Binder substitutions against a carboxymuconolactone decarboxylase-like protein

A loop proline stood out at this target's binding site, with side chains from successive turns of a binder helix resting against it. The target was a carboxymuconolactone decarboxylase-like domain-containing protein from Bacillaceae, and the design was a 71-residue minibinder. All structures and binding outcomes here were computed predictions, not measurements.

Target sequence: MPWIKPVKQKEMKELQINGNIPEPSPLFDRLLANDPSIYEAFLPLQKAIKETDLPDDLREAVITFVSMKNGCQYCTESHSKLLQDYVNVNDVKEWLQDYPQSTMSEEWKAVLSYADKLIAKPVEVTKEDVERLSESGYTPKQISQINQTVAYTSYTNQLSIGLGL

Starting binder: DRELLEEIYREEARRRGEDPDDPRALDDFLFYAFHVAGADGDDDDTPAERRRYFRQLAQQFLRGTHRDAYQ

This is the structural model for those sequences.
Amino acid sequence: MPWIKPVKQKEMKELQINGNIPEPSPLFDRLLANDPSIYEAFLPLQKAIKETDLPDDLREAVITFVSMKNGCQYCTESHSKLLQDYVNVNDVKEWLQDYPQSTMSEEWKAVLSYADKLIAKPVEVTKEDVERLSESGYTPKQISQINQTVAYTSYTNQLSIGLGL
Amino acid sequence: DRELLEEIYREEARRRGEDPDDPRALDDFLFYAFHVAGADGDDDDTPAERRRYFRQLAQQFLRGTHRDAYQ
Repeated sequence: MPWIKPVKQKEMKELQINGNIPEPSPLFDRLLANDPSIYEAFLPLQKAIKETDLPDDLREAVITFVSMKNGCQYCTESHSKLLQDYVNVNDVKEWLQDYPQSTMSEEWKAVLSYADKLIAKPVEVTKEDVERLSESGYTPKQISQINQTVAYTSYTNQLSIGLGL
Repeated sequence: DRELLEEIYREEARRRGEDPDDPRALDDFLFYAFHVAGADGDDDDTPAERRRYFRQLAQQFLRGTHRDAYQ
């Protein structure tokens, strides 16, 4: 149950903002839309994150992993269901939790290790972690997209957790 | 609302020729409806508005377009 009142479905249809508002609007969107200006600014960022040229399975794995580590149960449950459609393992959450020992590629382990260190408190990421991504074959564009996907996910995790999703 | 959501889901699954009683699909639909869409949180809807909204949720789930609602 959200801790503040979400904008109602009827009211979402009346917003005069640029962007494609999902219909029916999810709770997440309806909470952000309490400030229509911020919600309008969010929509192109979300679109850009979903449209990176990272593989869809890798992107979902990063989002699910970061959500697990940040303790967003809502985000973890929703994205683990999406990830399950891409990977042939029984339990994607256990598979990600144990990523150093999992069946995934070394390239994926480099990404998850980078994410793990970037979100650690205190932060643990160093230049060597980025060099490992390069050595795994990721381009500077892809490394930027990985970095931004991690940061975007932490952003949406805090929005969700902090408003009672 | 759970009973109404289940009733509407089964109607829509049947219309599409899908198994209306698949327990995994039903559980996944209820997660989407309650936790992603917030179907139980709008007290102002009339019964007809509520049925139309729940039908939209079921249609999106069965088409797979509900995945666009996840952040």

Each trial modified the running best, initially the starting binder, and only favorable substitutions were carried forward.

Trial 1. E49R reversed the charge of a helix 3 glutamate that formed a salt bridge with target Lys10. The substitution was computed to be neutral. Arg49 found no lasting partner, suggesting that the bridge contributed little.

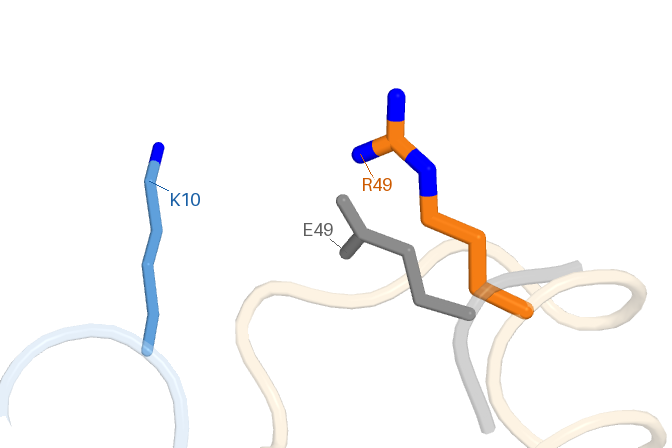
E49R is shown near target Lys10, with the old side chain gray, the new one orange and the target residue blue. Dashes in these pictures mark polar contacts in a single prediction; the discussion ignores those that don't recur across predictions.

Trial 2. Q71H replaced the binder's last residue, which lay against target Phe28 and hydrogen-bonded to Ser160. Predicted binding was essentially unchanged. His71 kept those contacts and also reached target Tyr74 and Thr156, so broader contact alone seemed insufficient.

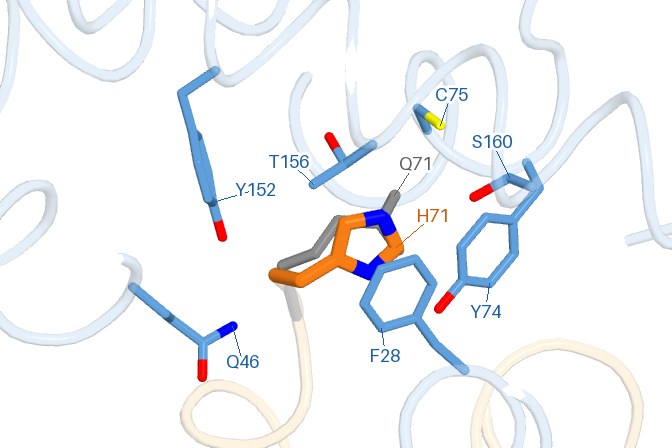
Q71H is shown among target residues including Phe28, Tyr74, Thr156 and Ser160.

Trial 3. Q71P put proline in place of the same glutamine beside target Phe28 and Ser160. This was computed to be favorable and became the running best. Pro71 nestled against target Phe28, Tyr74 and Thr156, and backbone hydrogen bonds linked it to target His79 and binder Val36 to target Tyr74. Proline's nonpolar ring restricts the backbone, and it may have steadied the chain end against this aromatic patch.

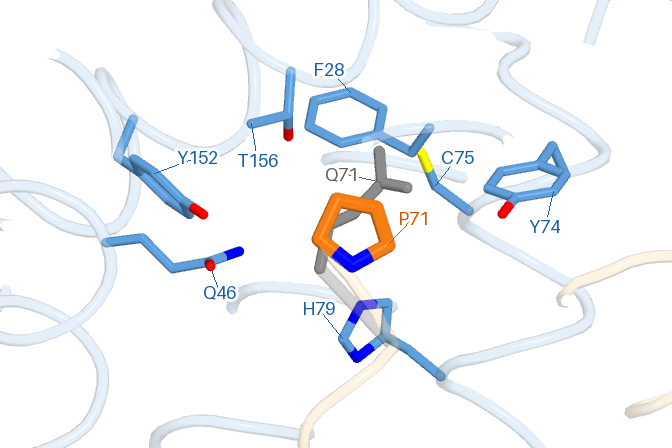
Q71P is shown with target residues including Phe28, Tyr74, His79 and Thr156.

Trial 4. F34M/D68Q altered a helix 2 phenylalanine that grazed target Leu27 and a helix 4 aspartate with a backbone hydrogen bond to target Lys50. Together they were computed to be neutral. Met34 made no steady contact, while Gln68 kept the bond, as expected of a main-chain interaction.

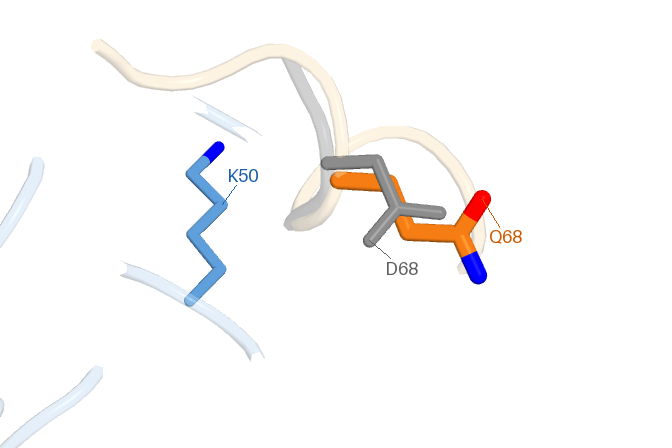
D68Q is shown beside target Lys50.

Trial 5. R63T shortened a helix 3 residue that had no persistent target contact. The prediction hardly moved. Thr63 likewise stayed clear of the target, which probably explained the indifference.

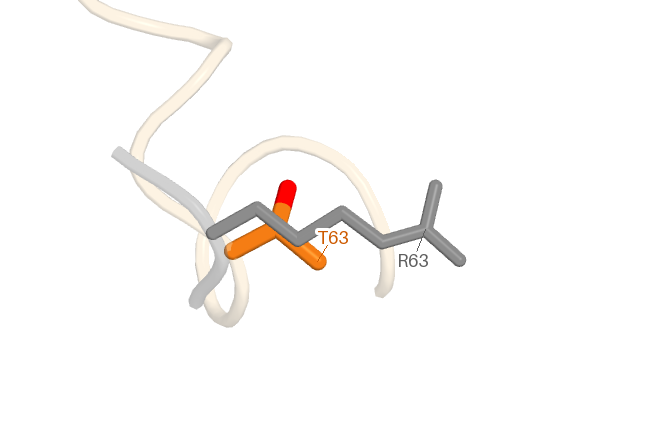
R63T is shown with no target residue near enough to draw.

Trial 6. Y53Q replaced a helix 3 tyrosine that lay against target Gln9 and Pro24 and hydrogen-bonded to the former. The change was computed to be unfavorable. Gln53 only brushed Gln9, and probably lacked the broad surface and reach of the tyrosine.

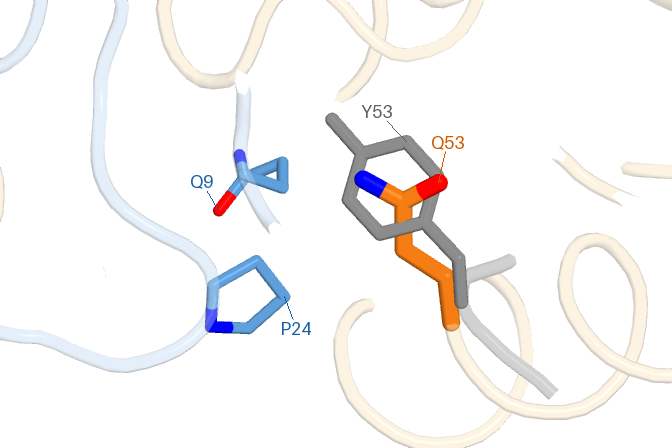
Y53Q is shown with target Gln9 and Pro24.

Trial 7. G38Y/E49A enlarged a loop glycine that lightly touched target Leu27 and Arg30, and removed the glutamate paired with target Lys10. The computed effect was neutral. Tyr38 met target Pro2, Pro6 and Leu27 and made a backbone hydrogen bond to Arg30, while Ala49 lost contact. Binder Arg24 and Asp27 gained salt bridges, but Asp44 lost its own, and Val36 and Ala37 lost hydrogen bonds to target Tyr74 and Arg30. Gains and losses may have cancelled.

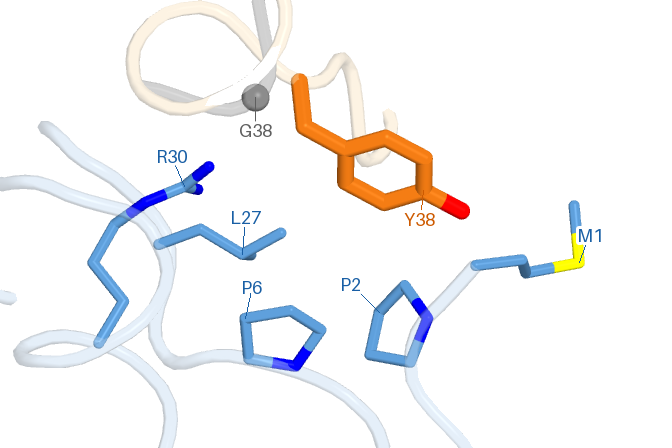
G38Y is shown with target Met1, Pro2, Pro6, Leu27 and Arg30.

Trial 8. Q60N/R63T changed two helix 3 residues: Gln60, which touched target Pro24 and hydrogen-bonded to the Glu23 backbone, and the unengaged Arg63. Computed to be favorable, the pair entered the running best. Asn60 kept the bond but left Pro24, and Thr63 made no steady contact. Hydrogen bonds from binder Val36 to target Tyr74 and binder Tyr53 to target Gln9 disappeared. Since R63T alone had been neutral, Q60N was the likelier contributor, perhaps because a shorter amide gave up less freedom in making the same bond.

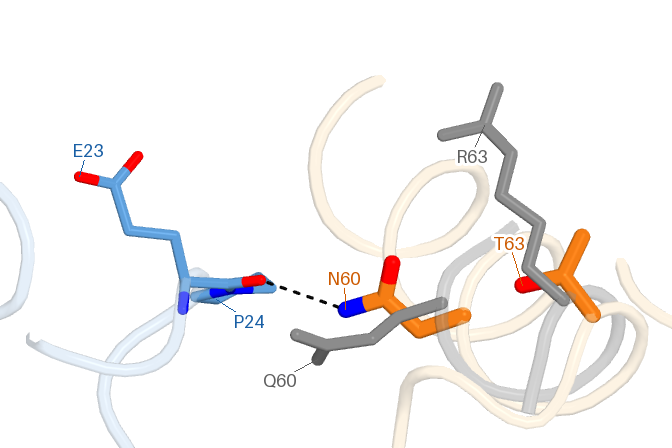
Q60N/R63T is shown with target Glu23 and Pro24.

Trial 9. D28W/D40A removed a helix 2 aspartate paired with target Lys81 and a loop aspartate with no steady partner. Modelled binding stayed level. Trp28 leaned on target Lys81 and Leu82, Ala40 remained free, and binder Asp42 and Gln56 gained hydrogen bonds to the target backbone. These contacts may have offset the lost salt bridge.

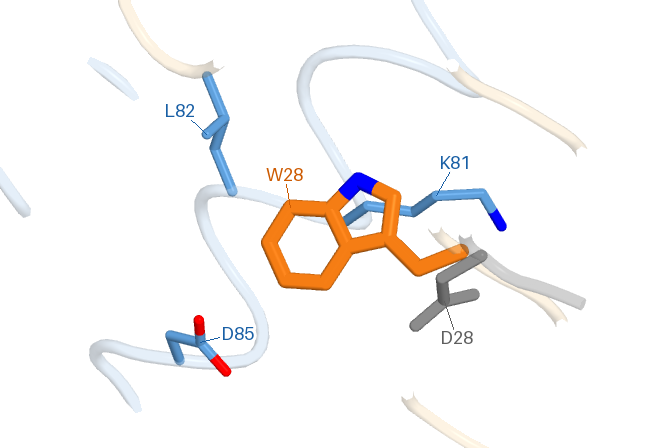
D28W is shown with target Lys81, Leu82 and Asp85.

Trial 10. Q56K placed a positive charge at a helix 3 position resting on target Pro24. It was computed to be neutral. Lys56 kept the contact, presumably through methylene groups like those of glutamine.

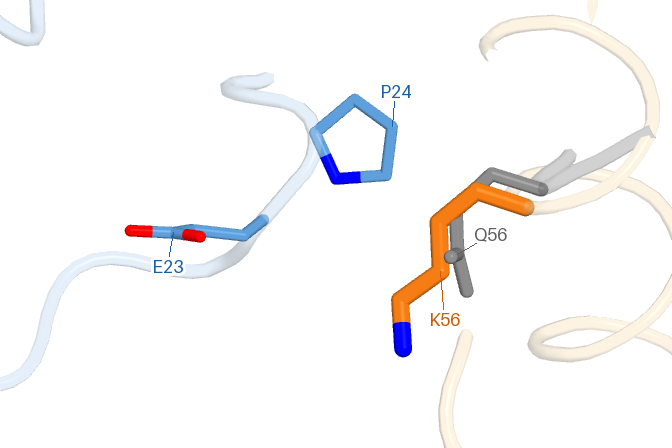
Q56K is shown beside target Glu23 and Pro24.

Trial 11. A48E added a negative charge to helix 3 where alanine had no regular target contact. No real difference was predicted. Glu48 also went unpartnered, apparently lying outside the interface.

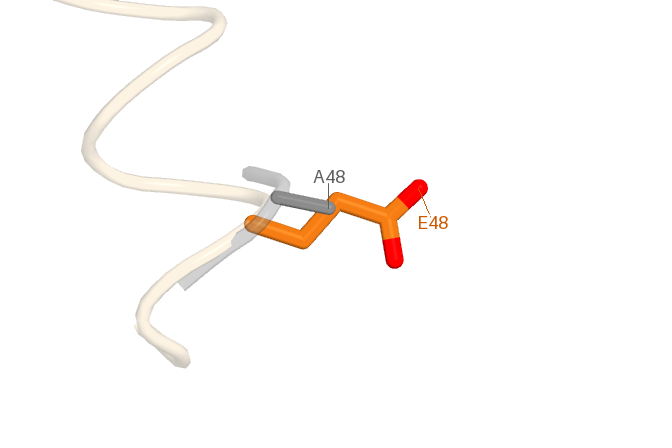
A48E is shown with no target residue within drawing distance.

Trial 12. R24D reversed the charge of a helix 2 arginine that skimmed target Gln84 and Asp85. This substitution was computed to be unfavorable. Asp24 had no stable contact, yet binder Val36, Asp42 and Tyr53 gained interactions, so contacts did not explain the result. Longer-range repulsion from target Asp85 was one possibility.

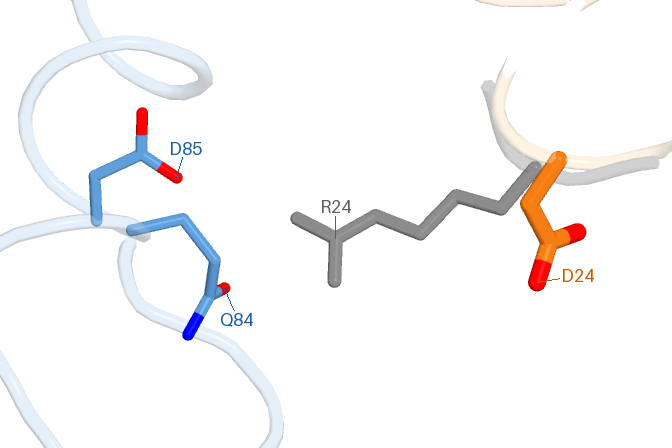
R24D is shown near target Gln84 and Asp85.

Trial 13. D45F exchanged a loop aspartate, salt-bridged to target Lys10, for phenylalanine. The exchange was computed to be favorable and joined the running best. Phe45 lay against target Gln9 and Lys10, binder Asp43 engaged Gln9, and binder Val36 regained its bond to target Tyr74. The ring probably covered the hydrocarbon portions of those polar side chains and helped seat the loop.

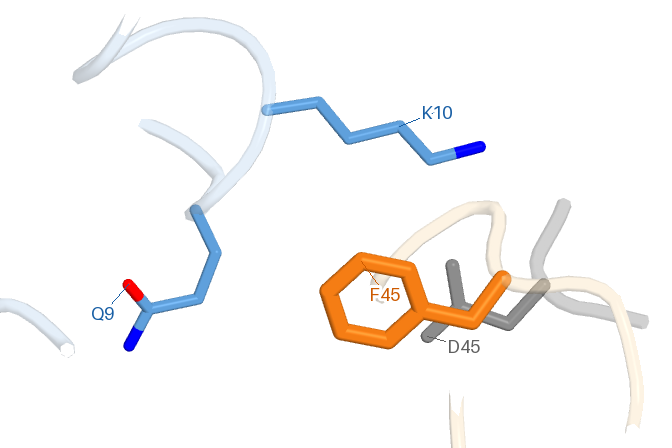
D45F is shown with target Gln9 and Lys10.

Trial 14. P71L replaced the terminal proline, which contacted target Phe28, Tyr74, His79 and Thr156. Leucine was computed to be unfavorable. It retained Phe28 and Thr156 but left Tyr74, and its backbone bond shifted from His79 to target Tyr152. Binder Val36 also lost its bond to Tyr74. With glutamine, histidine and leucine all behind proline, compact shape and rigidity seemed more important than hydrophobicity alone.

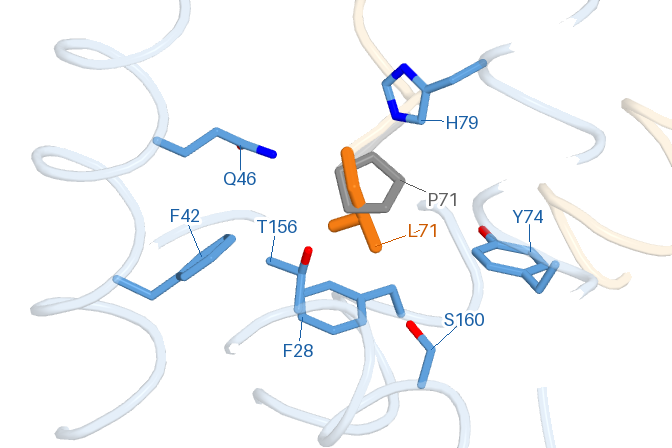
P71L is shown among target residues including Phe28, Tyr74, His79 and Thr156.

Trial 15. R67Y changed a helix 4 arginine that rested on target Leu82 and formed a salt bridge with Asp85. The computed outcome was neutral. Tyr67 still touched Leu82 and hydrogen-bonded to Asp85, apparently filling both roles.

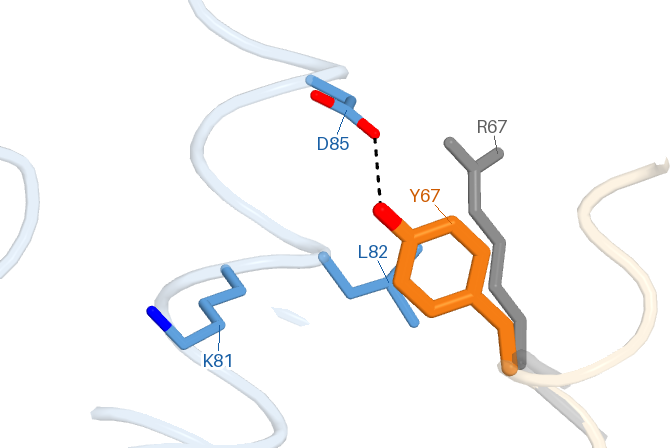
R67Y is shown with target Lys81, Leu82 and Asp85.

Trial 16. D43E lengthened a loop aspartate that touched target Gln9 and hydrogen-bonded to its backbone. Predicted binding held steady. Glu43 kept both interactions, reached target Lys8 and formed a salt bridge with Arg30. Added flexibility and the cost of shedding water may have offset these gains.

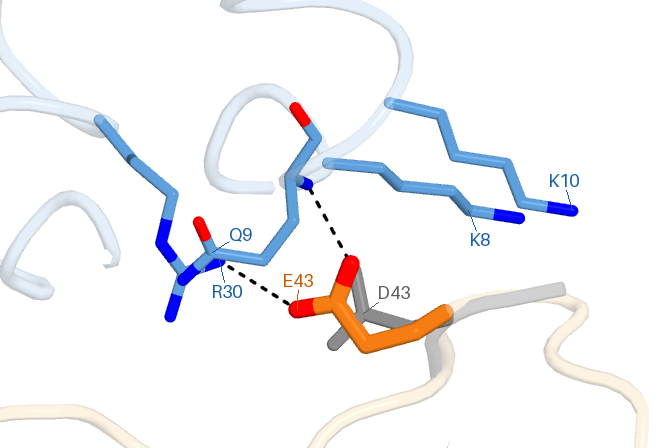
D43E is shown with target Lys8, Gln9, Lys10 and Arg30.

Trial 17. A37L enlarged a helix 2 alanine with a backbone hydrogen bond to target Arg30. It was computed to be neither favorable nor unfavorable. Leu37 kept that bond and reached target Pro24, Ser25 and Pro26, while binder Pro71 switched its backbone bond from target His79 to Tyr152. The contacts left the lack of benefit unexplained, but suggested that the His79 bond was replaceable.

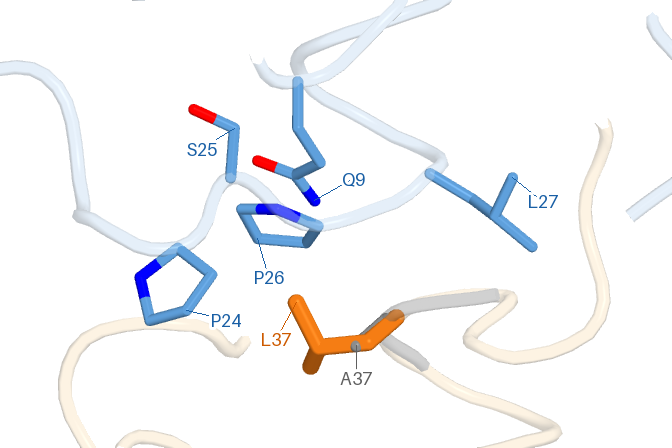
A37L is shown with target Gln9, Pro24, Ser25, Pro26 and Leu27.

The best design overall carried D45F/Q60N/R63T/Q71P. Its predicted binding was far more favorable than that of the start, and its interface was modelled with confidence.

Final binder: DRELLEEIYREEARRRGEDPDDPRALDDFLFYAFHVAGADGDDDFTPAERRRYFRQLAQNFLTGTHRDAYP

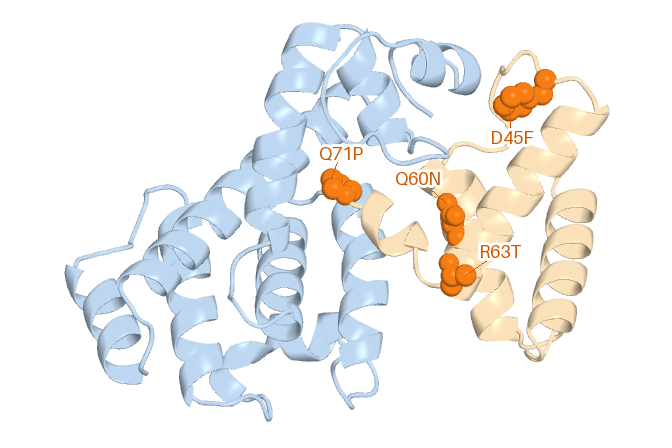
The final complex is shown with the target pale blue, the binder pale orange and the side chains that differ from the start as orange spheres.

Against this target, the predictions favored a compact, rigid proline at binder position 71, facing target Phe28, Tyr74 and Thr156. They favored aromatic rings at position 45, against target Gln9 and Lys10, and at 53, against target Gln9 and Pro24. A short amide at 60, tested only alongside Thr63, appeared to suit the target's Glu23 backbone. Binder Phe31, Val36, Leu57 and Tyr70 also lined the interface but were never varied, while positions 28, 37, 43, 49, 56 and 67 tolerated the alternatives tried.

The predictions argued against glutamine at binder position 53, leucine in place of proline at 71, and aspartate at 24, near target Asp85. They did not reliably reward extra contacts or salt bridges, and appeared instead to favor side chains whose shape and length suited the neighboring target surface.